# Side-chain changes in a minibinder against a cupin barrel protein

The binder covers a surface of the target, a Cupin 2 conserved barrel domain protein, that runs from an exposed strand near the N-terminus, across a tryptophan and a histidine-rich loop, to the basic C-terminal tail. All structures and effects on binding described here are inferred by computation, not observed in experiments.

Target sequence: MYVSHIDNVPKEKVDMKNEKGEKTTGTWIQWLIREDQGAKNYAMRLFTMEPNAKIAKHHHPWEHEIFVLSGEGIIGAGDKEVKVHAGNFLYIEPDVPHWYRNESDEEFKFLCIIPIRK

Starting binder, 91 residues: GKKRLIIYVYVAEKDGKYYPQLYPEFHETKNGKRTYTLYIDPVKEAKSEEELRKIIEEVAKERMKEFGVKKKDFKLIVDKSADYEKLMKNQ

Backbone model:
């Protein structure tokens, strides 16, 4: 059994650029569970978006399972945008373009699970 | 500093041509700071398997040079089963 706390996992600055050169701002990732902890099928990641942060529109052939832990944000997928807050969860299908914004004055935190790509 | 580069490659095939899209993923720890970099490259076209291999090798060499990564800290993961319609729809 592996157990820890998010305070013990270092935050990494996300430096992402989509295929159009659009950049992600104000965003941090913590790798809670991945291959390093013996996971074989799923990686569990925690994202923290600062006030006014944006994750640029992008797509890829793997899905997301998302659970909002705290704060509020806007999540876009395909032709749809939704406002979410703590307790909301969503699924983003493979290859669906998606984007994120934090238009609030507080941090927006969400858990994001992806498959381990093999 | 500790460095690792993984390039995920998704390849669609249509009409005897190949359409790779590369996702370079770079992890670095330098002076106690950690950075996670993800690039999403534009889809490319290769007219043969040989041209496909050359494209992937050229991008891998370019990214290893750009990030200062040695072969021992580099991993390539290729999935040749990408769906052409989905891949090109988002270009």
């Amino acid at each position: 059994m592996y157990v820890s706390h998010i305070d013990n996992v270092p935050k990494e600055k996300v430096d992402m650029k989509n295929e159009k050169g659009e950049k992600t701002t104000g965003t941090w990732i913590q790798w809670l569970i991945r291959e390093d902890q013996g996971a074989k099928n799923y990686a569990m990641r925690l994202f923290t978006m600062e006030p006014n942060a944006k994750i640029a529109k992008h797509h890829h052939p793997w899905e997301h399972e998302i659970f909002v832990l705290s704060g509020e944000g806007i999540i876009g997928a395909g032709d749809k945008e939704v406002k979410v807050h703590a307790g909301n969860f969503l699924y983003i299908e493979p290859d669906v373009p998606h984007w994120y914004r934090n238009e609030s004055d507080e941090e927006f935190k969400f858990l994001c699970i992806i498959p381990i790509r093999k | 500093g500790k460095k690792r580069l993984i390039i995920y490659v998704y390849v669609a095939e249509k009409d005897g041509k190949y359409y790779p899209q590369l996702y370079p993923e770079f992890h670095e720890t330098k002076n106690g700071k950690r950075t996670y970099t993800l690039y999403i490259d534009p889809v490319k076209e290769a007219k043969s398997e040989e041209e496909l291999r050359k494209i992937i090798e050229e991008v891998a060499k370019e990214r290893m040079k750009e990030f200062g990564v040695k072969k021992k800290d580099f991993k390539l993961i290729v999935d040749k089963s990408a769906d052409y319609e989905k891949l090109m729809k988002n270009q």

Initially, the binder's third strand pairs with the target backbone from Lys13 onward. Binder Tyr10 and Tyr23 lie against target Pro61 and Trp62, binder Tyr8 and Glu25 engage target Arg117, and the second helix reaches target Asp95. Each step alters the reference, meaning the best design so far, and is compared with it.

## Step 1: Y39F

If the binder takes on Y39F, its engagement with the target will likely be impaired. Binder Tyr39, on the third strand, only grazes target Lys17. Once its hydroxyl is removed, the complex cannot be modelled reliably, a result that so faint a contact does not explain.

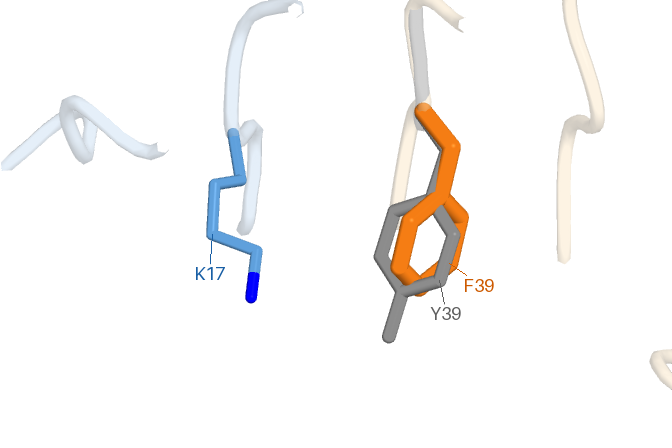
Y39F near target Lys17, with the old side chain in gray, the new one in orange and target residues in blue. Here and below, any dashes link polar atoms that lie close in one sampled model; only those that persist from model to model count as bonds in the text.

## Step 2: Y10F and Y36F

The binder is changed by Y10F and Y36F, and the predicted result is weaker binding. Binder Tyr10 rests on target Pro61 and Trp62, while binder Tyr36 covers target Val14, Ile29 and Trp31. Both rings survive, yet the variant's placement is uncertain, so one or both hydroxyls may matter.

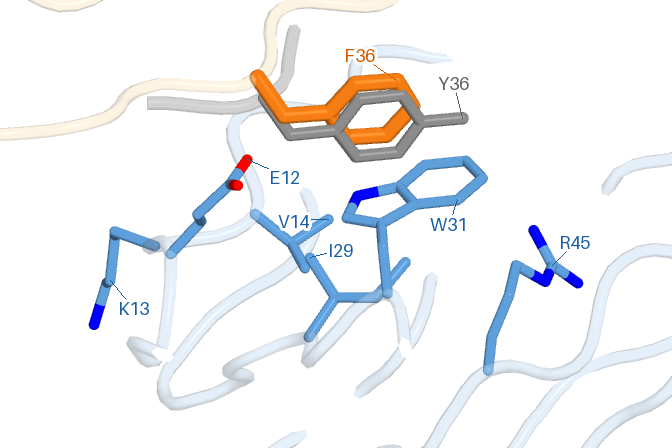
Y36F among target Glu12, Lys13, Val14, Ile29, Trp31 and Arg45.

## Step 3: R34Q and T37W

Against the reference, R34Q with T37W is predicted to bind far worse. On the third strand, binder Arg34 lies along target Pro10 and Glu12, and binder Thr37 meets target Asp15. No dependable binding mode emerges. Lost charge, added bulk or both could be responsible.

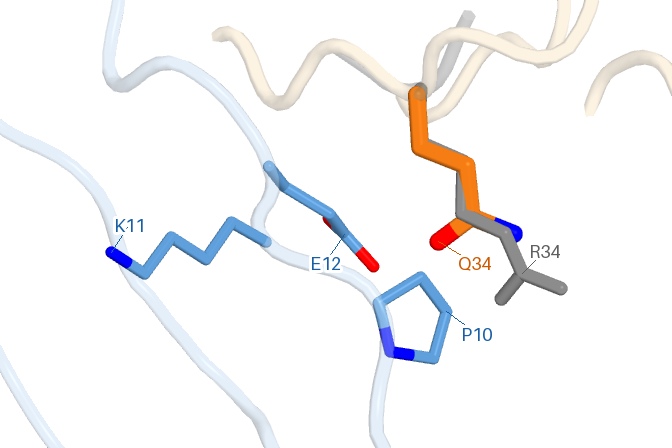
R34Q beside target Pro10, Lys11 and Glu12.

## Step 4: Y36Q

With Y36Q, engagement with the target is expected to be greatly impaired. Binder Tyr36 hydrogen-bonds through its backbone to target Lys13 and Asp15, and its ring covers target Val14, Ile29 and Trp31. Glutamine could make the same backbone bonds but offers little nonpolar surface, which may be why the variant finds no clear position.

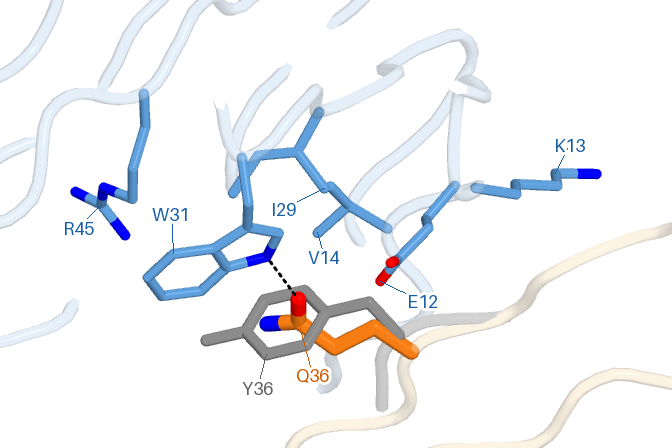
Y36Q with target Val14, Ile29, Trp31 and their neighbors.

## Step 5: P42N and N90H

The binder receives P42N and N90H, and a large loss of predicted binding follows. Binder Pro42, in a loop, merely brushes target Glu19. Binder Asn90, on the second helix, touches target His59 and Pro97 and hydrogen-bonds to the backbone of target Asp95. The variant's placement is unreliable, and a looser loop cannot be distinguished from a poorly fitting histidine as the cause.

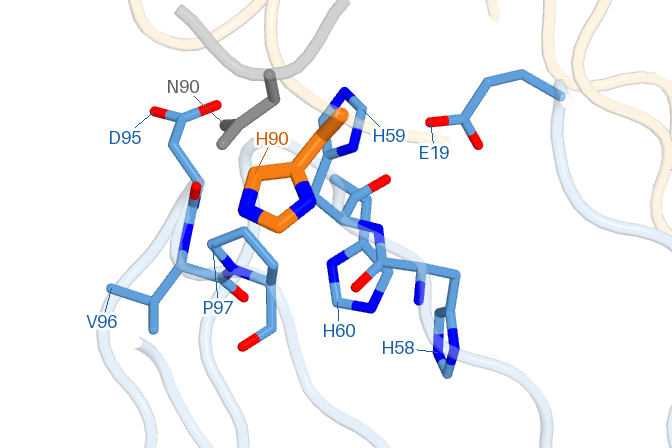
N90H, overlaid on the earlier design's pose, near target His59, Asp95 and Pro97.

## Step 6: R34D

Compared with the reference, R34D is predicted to be a far weaker binder. A long, positive side chain beside target Pro10 and Glu12 becomes short and negative, and no trustworthy complex results. Aspartate plausibly gives up contact with the proline while repelling the glutamate.

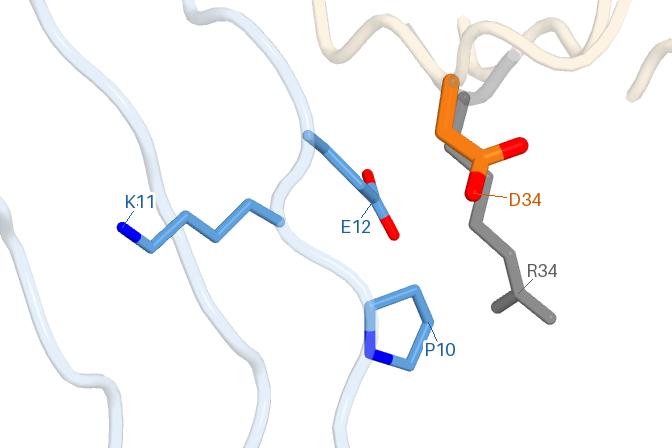
R34D next to target Pro10, Lys11 and Glu12.

## Step 7: E25R

If the binder adopts E25R, binding will likely be impaired. Binder Glu25, on the second strand, forms a salt bridge with target Arg117. Reversing the charge would replace attraction with repulsion, consistent with the uncertain placement of this variant.

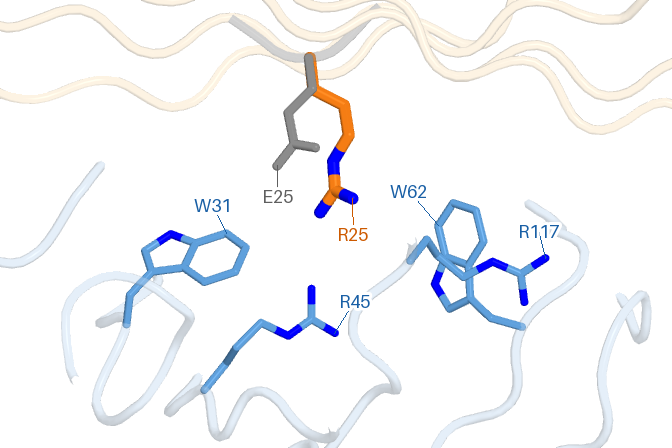
E25R with target Arg117, Trp31, Arg45 and Trp62.

## Step 8: R34K

The binder is changed by R34K, with essentially no net effect on predicted binding. Like arginine, lysine lies against target Pro10 and Glu12 and keeps the backbone hydrogen bond to target Lys13. Length and positive charge appear sufficient here. With no clear gain, the reference retains Arg34.

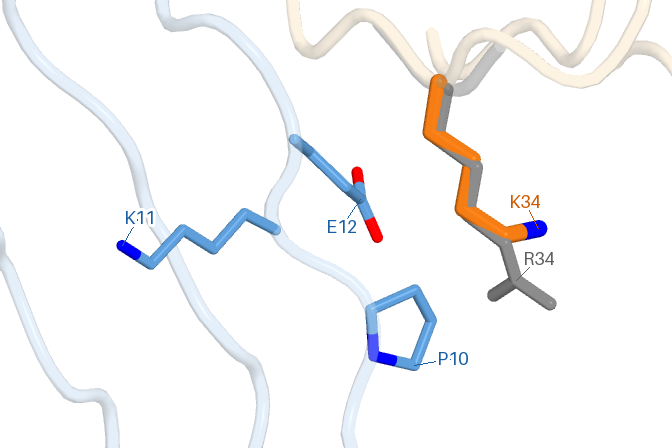
R34K alongside target Pro10, Lys11 and Glu12.

## Step 9: Y10R and K86N

Relative to the reference, Y10R with K86N is computed to bind worse. The first change takes an aromatic ring away from target Pro61 and Trp62, and the second shortens and neutralizes the binder's helical lysine beside target Asp95. Either could account for the poorly defined complex.

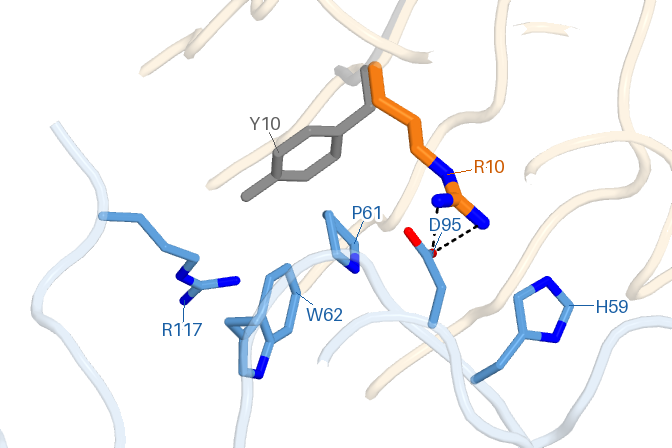
Y10R near target His59, Pro61, Trp62, Asp95 and Arg117.

## Step 10: L87M

With L87M, engagement with the target is expected to be greatly enhanced. Neither leucine nor methionine at this site on the binder's second helix touches the target consistently. Binder Tyr23, Leu38 and Ile40 even lose hydrogen bonds to the backbone of target His59, Lys17 and Glu19, respectively. The contacts thus do not explain the gain, though methionine may fit better within the binder itself. This variant becomes the reference.

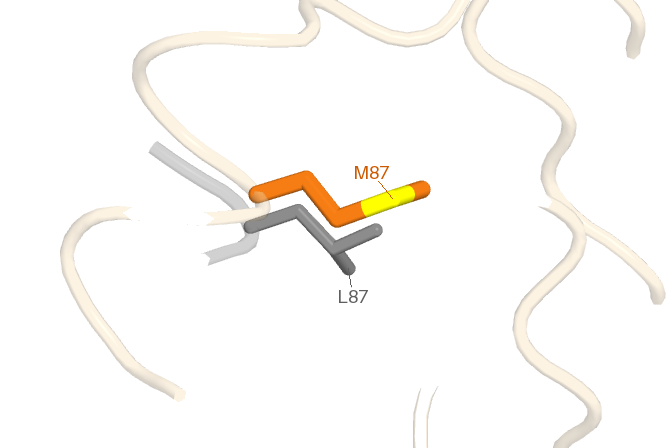
L87M, with no target residue close enough to be drawn.

## Step 11: T37R

The binder receives T37R, and a large impairment of predicted binding follows. Arginine keeps threonine's contact with target Asp15 and adds a salt bridge to it, but neighboring binder Leu38 loses its backbone hydrogen bond to that residue. The longer side chain may disturb the strand pairing by more than the salt bridge repays.

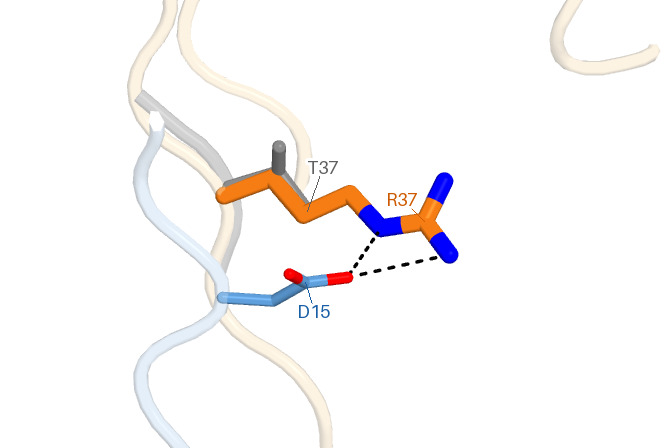
T37R beside target Asp15.

## Step 12: R34S and M64L

Against the reference, R34S with M64L is predicted to bind worse. Serine keeps the contacts with target Glu12 and Lys13 but no longer reaches target Pro10. Binder Tyr36 now touches target Glu12, while the backbone bond from binder Leu38 to target Asp15 disappears. The loss fits a preference for a long, positive residue at binder position 34, although M64L, on the first helix and without lasting target contact, may contribute.

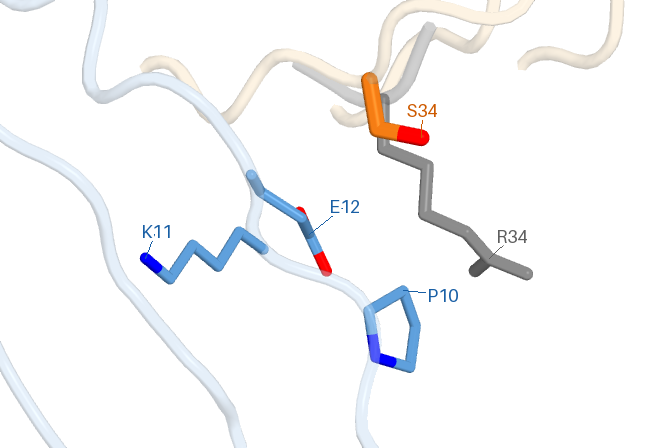
R34S near target Pro10, Lys11 and Glu12.

## Step 13: Y39E

If the binder takes on Y39E, its engagement will likely be impaired. Binder Tyr39 has no persistent target contact in this reference, and glutamate only skims target Lys17. Binder Tyr23 and Leu38 regain their hydrogen bonds to target His59 and Lys17, so the contacts leave the decline unexplained. Since phenylalanine also fares worse, tyrosine may support the binder's own structure.

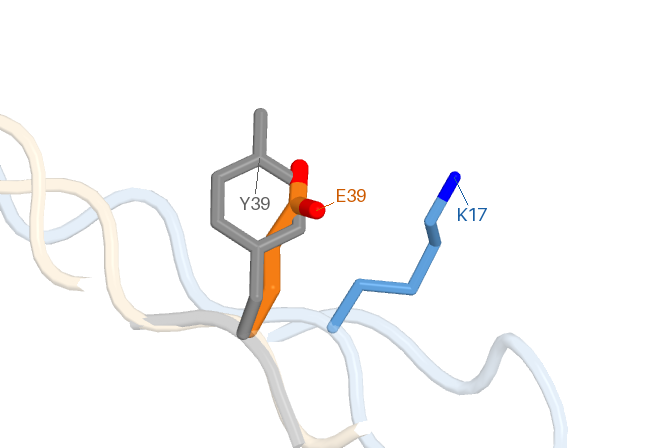
Y39E near target Lys17.

## Step 14: L22F and H27F

The binder is changed by L22F and H27F, and the predicted result is much stronger binding. Both sit on the second strand, where position 22 makes no regular target contact before or after. Binder Phe27 lies against target Trp31 as histidine does, and its less polar ring may suit the indole better. Binder Thr37 gains a hydrogen bond to the backbone of target Asp15 as binder Leu38 loses its own. Neither change can be credited alone, and both enter the reference.

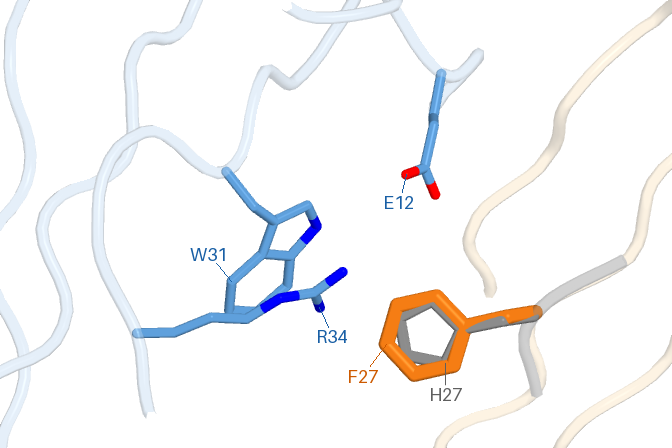
H27F with target Glu12, Trp31 and Arg34.

## Step 15: Y36H and T37H

Compared with the reference, Y36H with T37H is expected to bind far worse. Binder His36 preserves the backbone pairing and the contact with target Trp31 but loses target Ile29. Binder His37 hydrogen-bonds to target Asp15, though no longer to its backbone as threonine does. Reduced nonpolar coverage and altered strand geometry are both plausible causes.

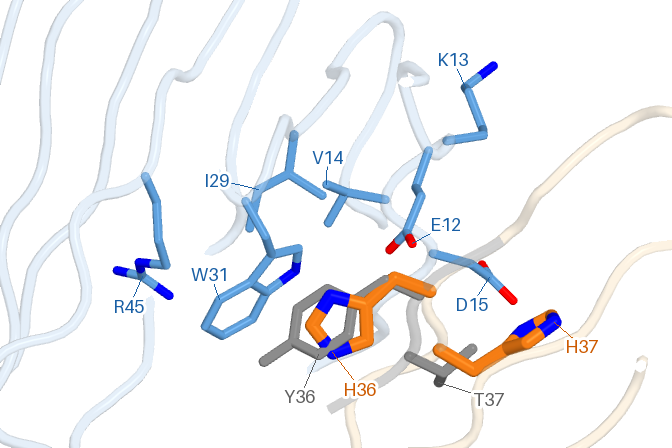
Y36H and T37H with target Lys13, Asp15, Ile29, Trp31 and their neighbors.

## Step 16: F27M and I77F

With F27M and I77F, engagement will likely be impaired. Binder Met27 loses target Trp31 and only grazes target Glu12 and Arg34. On the fourth strand, binder Ile77 touches target Arg117 and Lys118, whereas phenylalanine keeps only Lys118. The reference's salt bridge between binder Lys75 and target Glu35 also goes. Both sites shed contacts, so either change may be responsible.

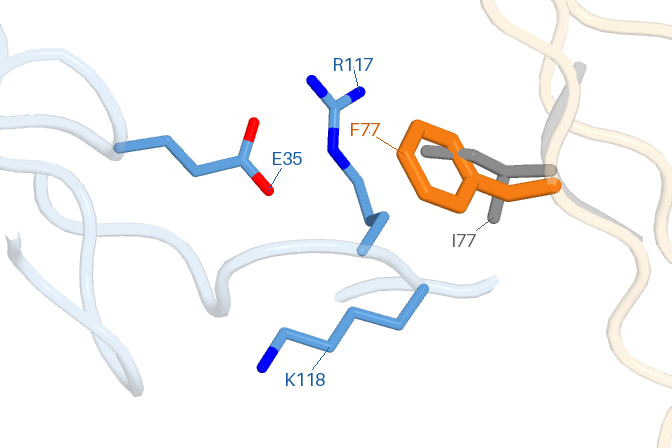
I77F near target Glu35, Arg117 and Lys118.

## Step 17: R4F and E25K

The binder receives R4F and E25K, and predicted binding falls sharply. R4F removes a positive charge on the first strand close to target Arg34, which might relieve repulsion, but E25K sacrifices the salt bridge to target Arg117. The complex cannot be placed reliably. The charge reversal is a likely contributor, as with E25R, while the effect of R4F remains unresolved.

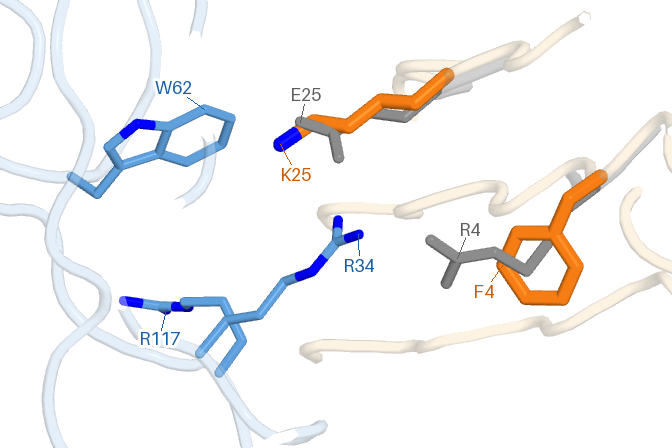
E25K and R4F with target Arg34, Trp62 and Arg117.

## Step 18: R34A and T37I

Relative to the reference, R34A with T37I is predicted to bind far worse. Alanine falls short of target Pro10, and isoleucine, lacking a hydroxyl, touches target Asp15 without hydrogen-bonding to it. Binder Lys75 also loses target Glu35. A new salt bridge from binder Arg4 to target Asp36 and contact between binder Tyr39 and target Lys17 apparently do not compensate.

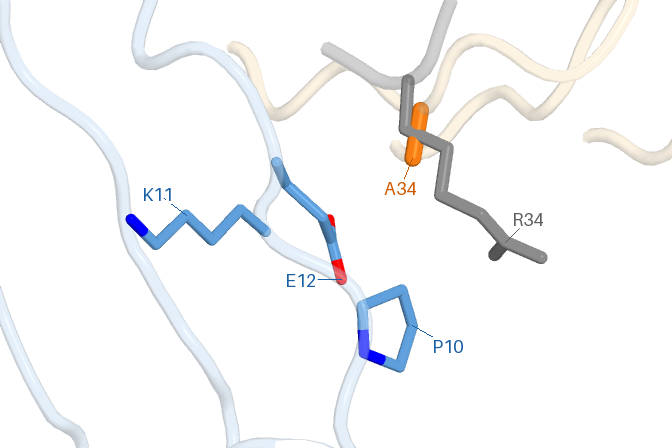
R34A beside target Pro10, Lys11 and Glu12.

## The final design

The best design is that of step 14, carrying L22F, H27F and L87M. It is predicted to bind far better than the start, with a confidently modelled interface.

Final sequence: GKKRLIIYVYVAEKDGKYYPQFYPEFFETKNGKRTYTLYIDPVKEAKSEEELRKIIEEVAKERMKEFGVKKKDFKLIVDKSADYEKMMKNQ

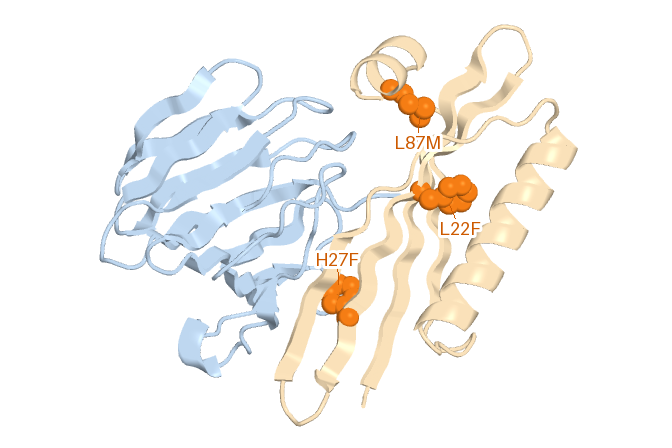
The final complex, with the target in pale blue, the binder in pale orange and side chains that differ from the start as orange spheres.

## What the target wants from a binder

The predictions favor a binder strand paired with target Lys13 to Asp15. Along it, they prefer arginine or lysine at position 34 beside target Pro10 and Glu12, tyrosine at 36 over target Ile29 and Trp31, and the small, polar threonine at 37 beside target Asp15. Tyrosine is also preferred at 39, despite its minimal contact.

Elsewhere, the favored binder sets Phe27 against target Trp31, Tyr10 and Tyr23 against target Pro61 and Trp62, and Tyr8, Glu25 and Ile77 around target Arg117. Binder Lys75 pairs with target Glu35, and binder Lys86 and Asn90 meet target Asp95. Several of these positions are tested only in combination or not at all. Met87 and, less certainly, Phe22 suggest that residues without direct target contact also matter.

The predictions disfavor a positive charge at binder position 25, a short or acidic residue at 34, a smaller polar residue at 36 and bulk at 37. An added salt bridge or hydrogen bond does not by itself ensure better predicted binding.